A tyrosine on one of the target's helices offers a binder both an aromatic face and a hydroxyl group, close to a strand whose backbone is open to hydrogen bonding. The target is a RelE/ParE family toxin of a type II toxin-antitoxin system from a Candidatus Bathyarchaeota archaeon, and the binder is a nanobody.

Target sequence: MGKAKYSLAVTKRFKKSFEKLPKDVQERVYEKLILLLENPHLGIRLRGELSGLYRLRVGDYRVIYAIDKEKRLIVLLDVGHRRRIY

Starting nanobody: QVQLVESGGGLVQAGGSLRLSCAASGFKGRIESEAWYRQAPGKEREWVAAISASRNSARYADSVKGRFTISRDNAKNTVYLQMNSLKPEDTAVYYCNVLEDINLILMLGYWGQGTQVTVSA

The predicted pose of the binder on its target:
Amino acid sequence: MGKAKYSLAVTKRFKKSFEKLPKDVQERVYEKLILLLENPHLGIRLRGELSGLYRLRVGDYRVIYAIDKEKRLIVLLDVGHRRRIY
Amino acid sequence: QVQLVESGGGLVQAGGSLRLSCAASGFKGRIESEAWYRQAPGKEREWVAAISASRNSARYADSVKGRFTISRDNAKNTVYLQMNSLKPEDTAVYYCNVLEDINLILMLGYWGQGTQVTVSA
Repeated sequence: MGKAKYSLAVTKRFKKSFEKLPKDVQERVYEKLILLLENPHLGIRLRGELSGLYRLRVGDYRVIYAIDKEKRLIVLLDVGHRRRIY
Repeated sequence: QVQLVESGGGLVQAGGSLRLSCAASGFKGRIESEAWYRQAPGKEREWVAAISASRNSARYADSVKGRFTISRDNAKNTVYLQMNSLKPEDTAVYYCNVLEDINLILMLGYWGQGTQVTVSA
């Protein structure tokens, strides 16, 4: 039908962290990220030190992201195992 | 411009088969992923299957493993979803998705219009 409402913006930190993930995890991350294009609030809103950011669960891994509603961007900040990333 | 054209949906009895097609054209950047998602009434859209540039990366949701097969015909620039042993719980609108990588920083997602699959008991 057409272009999704939101676009993904990939930070340098996210890219480096993502490239270290096993290939099958990388693909599972993409499957979930595509759902954010329809529902940016699919993740949990974070509190405390990371207030204003969101966390999306992908199995044992977590994606940290921000939502820029004005620019229609989902800014991918980091990804990692749940024990190593908030 | 970018076009995704889905076809192959319909009404089928449980145990039957359908083959969905998604013809893609007009992309300027690198195709990062090609996938099928589905959305049943009152539910969130969910991932069904995906195929990547790597041929080893055909992957399926647990609920469809062994019954569905995703494939690509490079000559026709078309992605297929072969759905066998259909169940009433497979009833949904099925969407093709393409994720395009523009410049390694910005990725754009595209959806087809959806094709209805209805599986009667």

All structures here are predicted, and every change in binding comes from a computational assessment of them, not from measurement. Numbering is sequential along each chain, with no antibody scheme. Each step mutates the parent, the best design so far. Mutated residues are always the binder's, and the residues they contact are the target's.

## Step 1: CDR2 and CDR3

S57 hydrogen-bonds to target E27, and L108 rests against K3. What do S57->T and L108->V do?

Prediction: Computed affinity rises sharply, and this becomes the parent. Both residues keep their partners, so contacts do not explain the gain. Valine may favor the extended backbone that CDR3 adopts here, but neither mutation is tested alone.

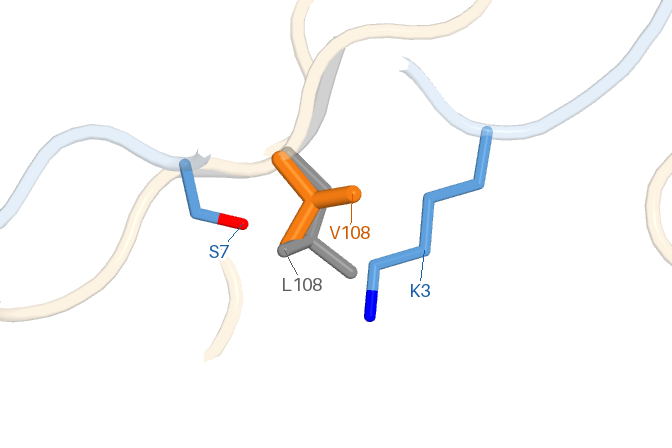
L108->V near target K3 and S7, with the old side chain gray, the new one orange and target residues blue. Here and below, any dashes link polar atoms that lie close in one sampled model; the text follows the consensus of the predictions, so the two can differ.

## Step 2: Positions 107 and 109

M107 pairs its backbone with target L8 and touches L8 and Y30, while G109 pairs with A4. How do M107->Y and G109->M fare?

Prediction: They are expected to reduce affinity greatly. No reliable binding arrangement emerges, perhaps because the added bulk crowds the paired backbones.

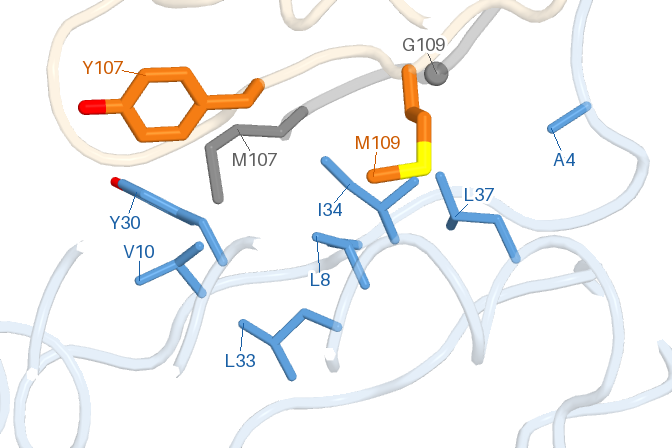
M107->Y and G109->M laid onto the parent's pose, near target A4, L8 and Y30.

## Step 3: Alanines in CDR3

L106 only brushes target S7, L8 and L73, and G109 bonds to the A4 backbone. What follows from L106->A and G109->A?

Prediction: Modelled affinity falls. A109 keeps the backbone bond, and A106 grazes only L8. Either the trimmed leucine or the extra methyl at 109 could be responsible.

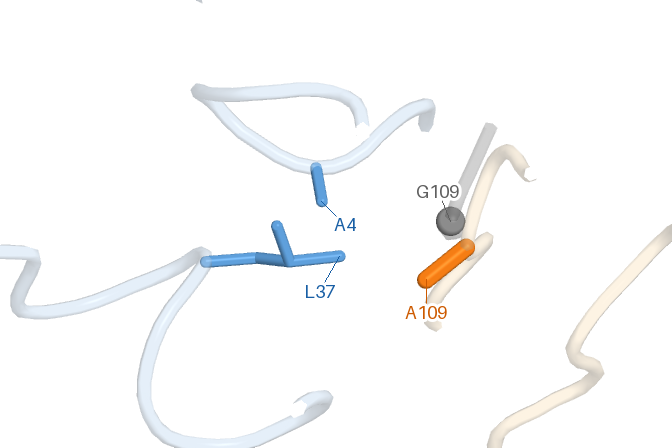
G109->A beside target A4 and L37.

## Step 4: Positions 32 and 104

In CDR1, E32 lies against target Y30 and hydrogen-bonds to it. In CDR3, L104 skims V10 and K15. What about E32->I with L104->E?

Prediction: The pair is predicted to strengthen binding and is carried forward. I32 gives up the hydrogen bond but stays against Y30, and E104 forms a salt bridge with K15. A nonpolar partner for the ring, the new charge pair, or both may help.

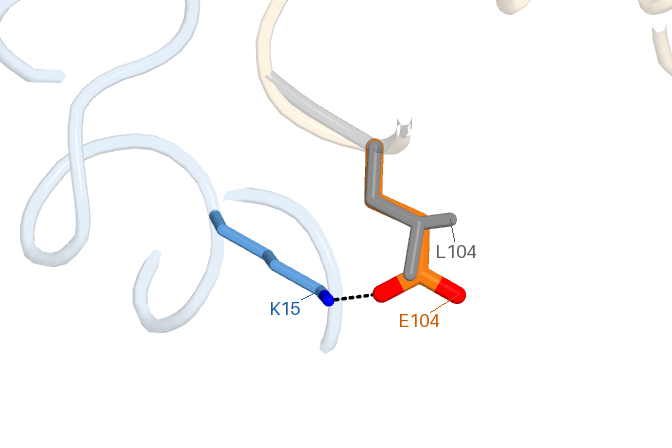
L104->E beside target K15.

## Step 5: Leucines in CDR3

L99 sits against target Y30 and I34, while L106 lightly touches S7, L8 and L73. What happens with L99->I and L106->P?

Prediction: Computed affinity drops steeply, and the complex cannot be modelled with confidence. Proline may distort the pairing stretch of CDR3, and isoleucine may fit the helix less well.

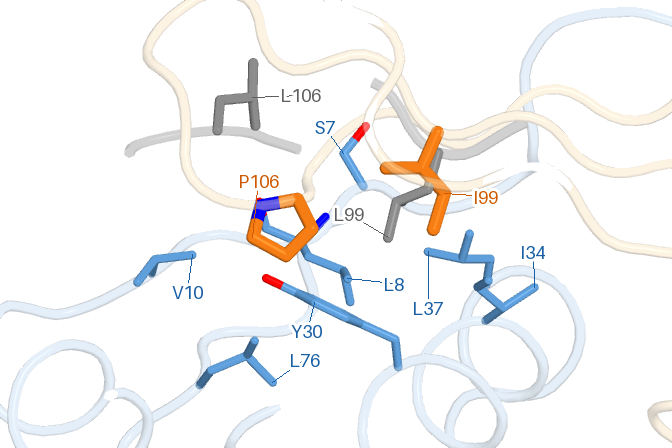
L99->I and L106->P laid onto the parent's pose, near target S7, L8, Y30 and I34.

## Step 6: Positions 59 and 108

R59 in CDR2 forms a salt bridge with target E31 and lies along E27 and the like-charged R28. V108 touches K3. How do R59->K and V108->E compare?

Prediction: They are predicted to weaken binding. K59 bridges to E27 instead, while E108 adds a salt bridge with K3 and a hydrogen bond to S7. These gains may not repay the loss of arginine's reach or valine's strand preference.

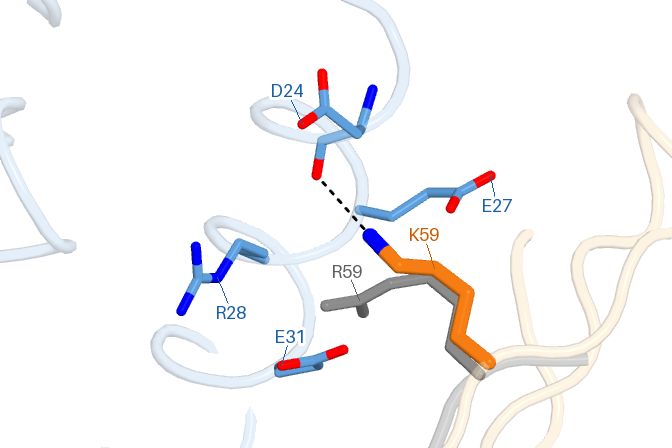
R59->K among target D24, E27, R28 and E31.

## Step 7: Position 109

G109 holds target A4 through a backbone hydrogen bond. What does G109->E do alone?

Prediction: It is expected to reduce affinity severely, and no dependable pose is found. The likely reason is that a backbone this close to the target leaves little room for a side chain.

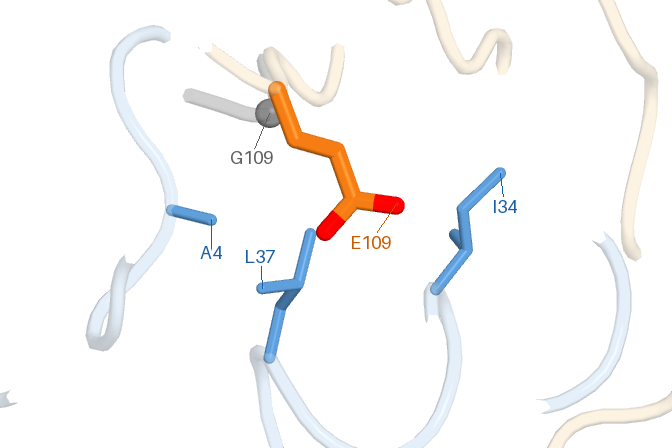
G109->E laid onto the parent's pose, near target A4, I34 and L37.

## Step 8: Positions 106 and 108

L106 grazes target S7, L8 and L73, and V108 leans on K3. What comes of L106->T and V108->A?

Prediction: Modelled affinity falls a long way. Both new residues make only glancing contact. Despite some new contacts elsewhere, binder M107 leaves Y30 and binder W111 leaves A4, suggesting that the smaller side chains let CDR3 settle differently.

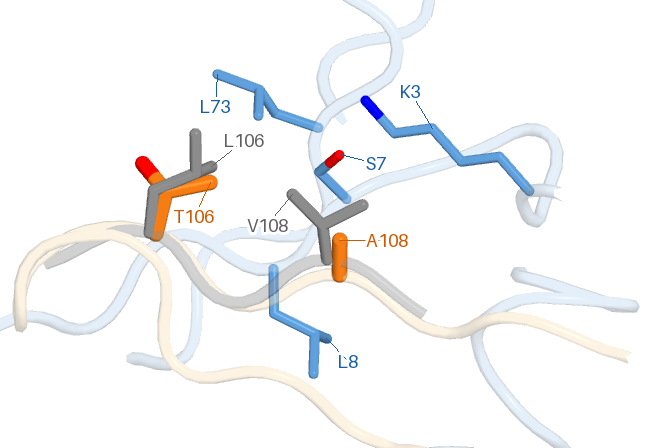
L106->T and V108->A near target K3, S7, L8 and L73.

## Step 9: Positions 105 and 109

I105 and G109 pair with the backbones of target V10 and A4, respectively. How does binding respond to I105->Q and G109->K?

Prediction: Binding is predicted to weaken greatly, with no trustworthy pose. Crowding at 109 would fit step 7, though the glutamine may contribute.

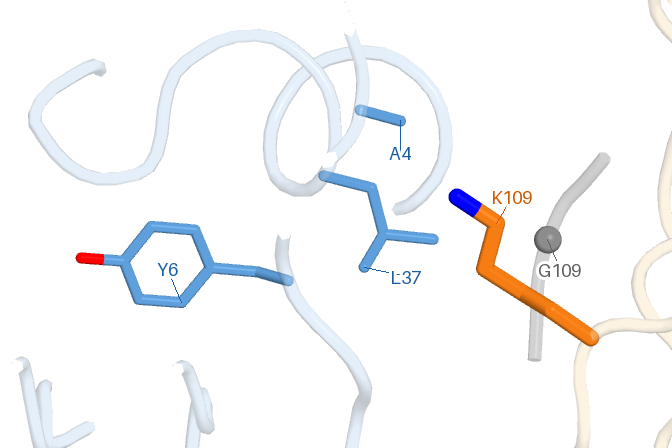
G109->K near target A4, Y6 and L37.

## Step 10: Positions 32 and 110

I32 contacts target Y30, and Y110 in CDR3 covers G2 and K3. What is the effect of I32->Q and Y110->D?

Prediction: Expected affinity falls sharply, and the binder's placement becomes uncertain. Both mutations remove nonpolar surface, which may cost packing at either site.

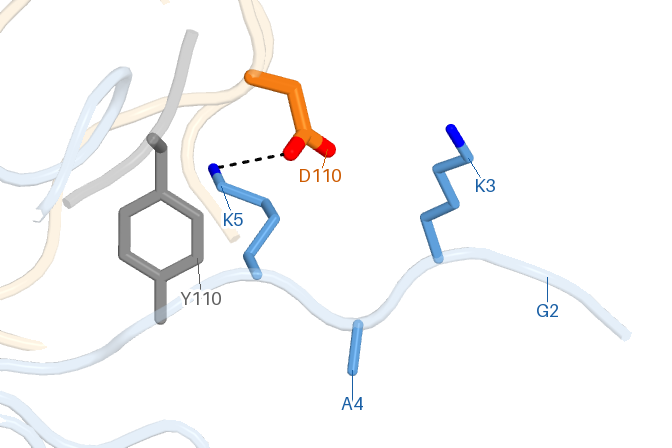
Y110->D beside target G2, K3, A4 and K5.

## Step 11: Positions 99 and 107

L99 touches target Y30 and I34, and M107 touches L8 and Y30. Where do L99->I and M107->F lead?

Prediction: A large fall in predicted affinity follows. I99 retains only I34, while F107 keeps the backbone bond and lies against L8 and V10. Neither reaches Y30 now, so shape may matter here as well as hydrophobicity.

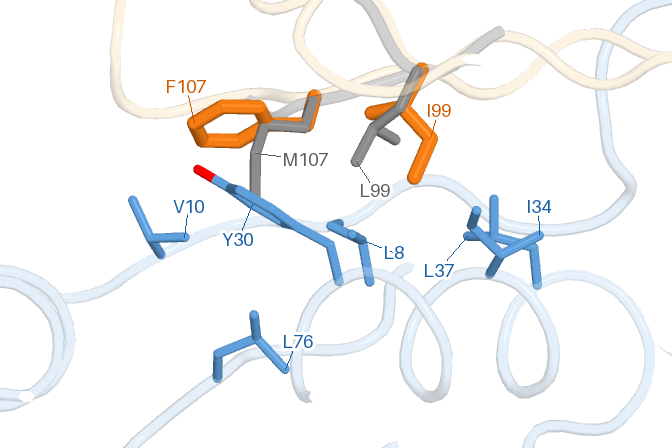
L99->I and M107->F among target L8, V10, Y30 and I34.

## Step 12: Positions 99 and 106

With L99 against target Y30 and I34, and L106 skimming S7, L8 and L73, what do L99->R and L106->M bring?

Prediction: They are expected to reduce affinity greatly, and no convincing complex forms. A charge placed against the nonpolar helix face is a plausible cause, though it is not isolated.

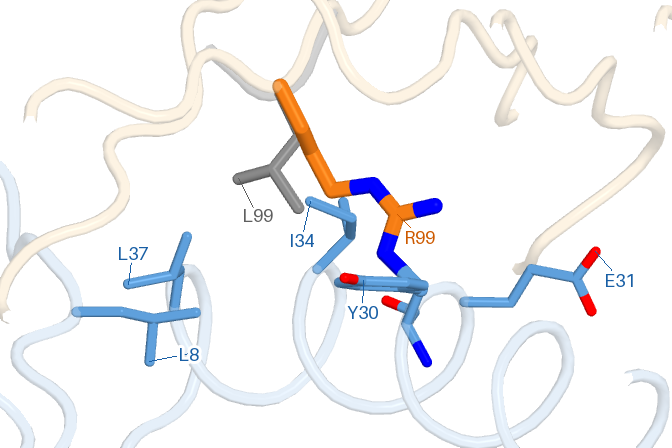
L99->R near target Y30, E31 and I34.

## Step 13: Position 59

R59 lies near target R28, touches E27 and pairs with E31. What if R59->E reverses its charge?

Prediction: Computed affinity falls steeply. E59 finds no lasting contact, and binder W111 loses its hydrogen bond to E38. Repulsion from E27 and E31 probably outweighs any attraction to R28.

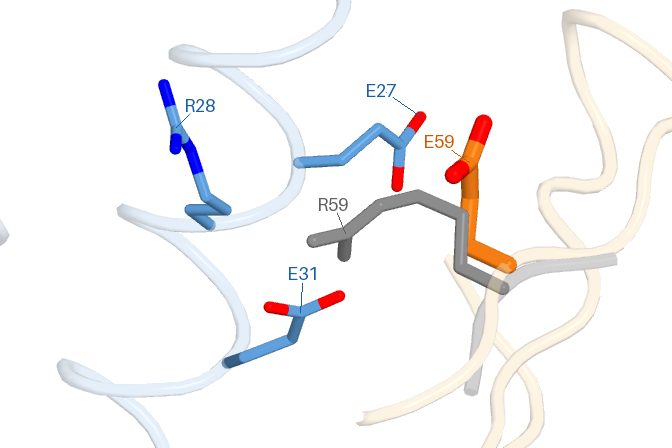
R59->E facing target E27, R28 and E31.

## Step 14: Histidines in CDR3

L106 brushes target S7, L8 and L73, and G109 pairs with A4. How do L106->H and G109->H fare?

Prediction: The pair is predicted to weaken binding severely, leaving the pose unresolved. A ring at 109 probably lacks room, although H106 may share the blame.

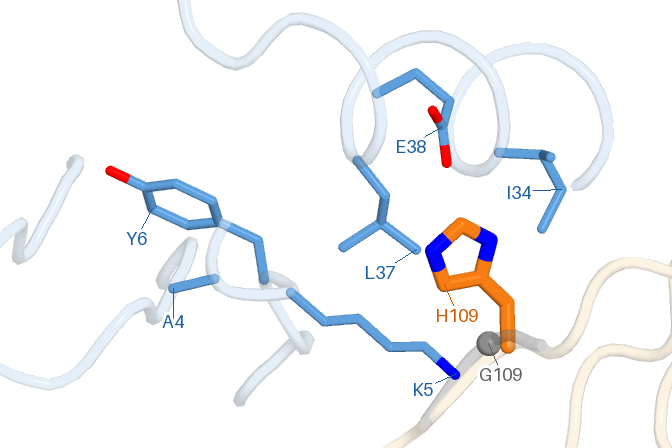
G109->H near target A4, I34, L37 and E38.

## Step 15: CDR1 and CDR3

I32 rests on target Y30, and Y110 on G2 and K3. What happens when I32->L accompanies Y110->D?

Prediction: Modelled affinity drops greatly. L32 still meets Y30 and D110 forms a salt bridge with K5, but the binder shifts and loses its backbone bonds to L8 and V10. Y110 may help hold CDR3 in register.

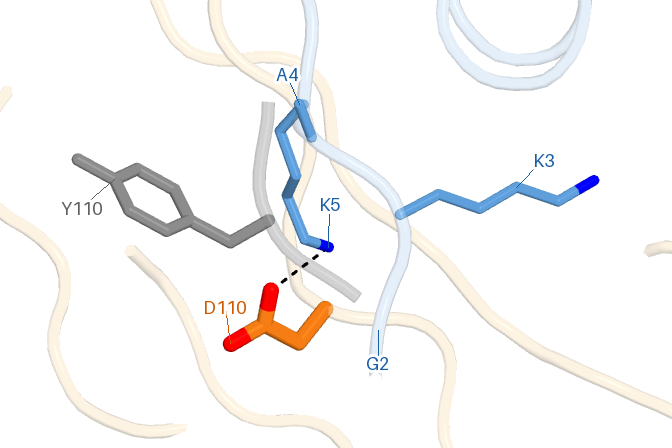
Y110->D near target G2, K3, A4 and K5.

## Step 16: Position 107

M107 bonds to the target L8 backbone and nestles against L8 and Y30. What does M107->L change?

Prediction: It is expected to enhance affinity, and the variant becomes the parent. L107 keeps both kinds of contact with L8 and trades Y30 for V10. Leucine may fit the strand more snugly than flexible methionine. F107 makes the same trade in step 11, which points to its bulk or to I99 as the problem there.

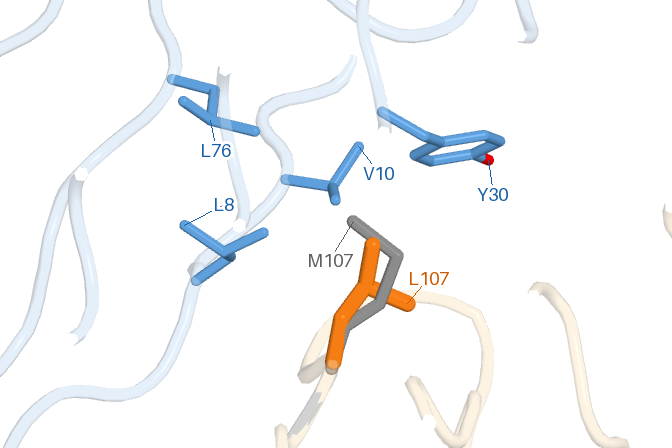
M107->L among target L8, V10, Y30 and L76.

## Step 17: Positions 34 and 105

Binder E34 in CDR1 has no persistent target contact, and I105 pairs with the V10 backbone. What do E34->M and I105->S do?

Prediction: Computed affinity falls sharply. M34 also finds no partner and S105 keeps the bond, yet binder residues 108 to 110 lose contacts with K3, A4 and G2, despite gains elsewhere. The effect seems indirect, perhaps through loop shape.

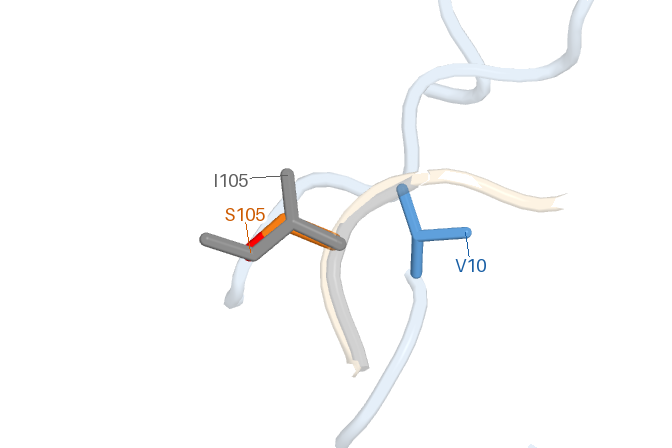
I105->S beside target V10.

## Step 18: Position 52

S52 in CDR2 only just reaches target E27. What is the effect of S52->N?

Prediction: Expected affinity is essentially unchanged, so the parent stays. N52 hydrogen-bonds to E27, and binder R55 gains a salt bridge to it. These bonds may merely replace interactions with water.

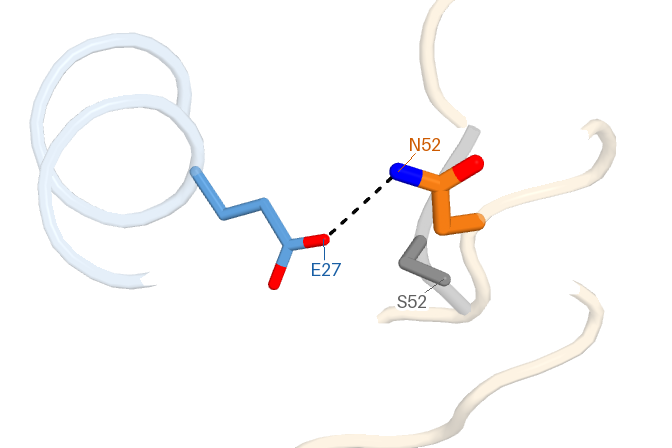
S52->N beside target E27.

## What the target wants

The best design comes from step 16 and carries E32->I, S57->T, L104->E, M107->L and L108->V. It is predicted to bind far more strongly than the start, with a confidently modelled interface.

Final nanobody: QVQLVESGGGLVQAGGSLRLSCAASGFKGRIISEAWYRQAPGKEREWVAAISASRNTARYADSVKGRFTISRDNAKNTVYLQMNSLKPEDTAVYYCNVLEDINEILLVGYWGQGTQVTVSA

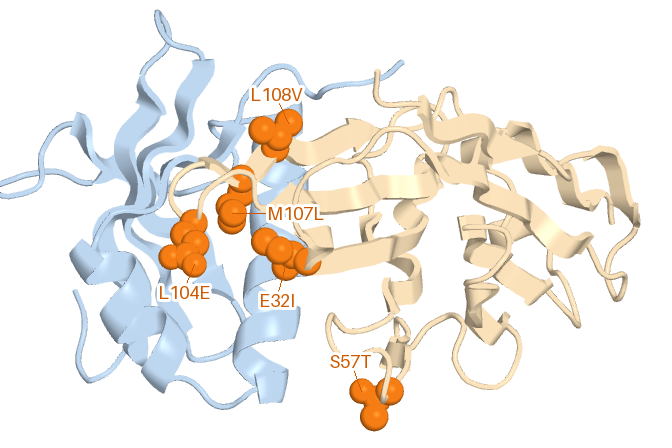
The final complex, with the target pale blue, the binder pale orange and side chains that differ from the start as orange spheres.

The predictions favor an extended binder backbone in which I105, L107, G109 and W111 pair with target V10, L8, A4 and G2. Along it they prefer leucine at 107, glycine at 109, and V108 and Y110 against target K3. On the helix they favor nonpolar cover: binder I32 and L99 meet target Y30, while L99 and framework Y37 and W111 meet target I34. Charges suit particular spots, with binder R59 facing target E31 and binder E104 facing target K15.

The predictions argue most directly against glutamate at binder position 59 or 109, and every variant that replaces G109 fares worse. With less certainty, since these mutations come in pairs, they also disfavor replacing L99, I105 or L106, or putting aspartate at 110. An added salt bridge is no guarantee of higher predicted affinity, especially when backbone pairing is lost.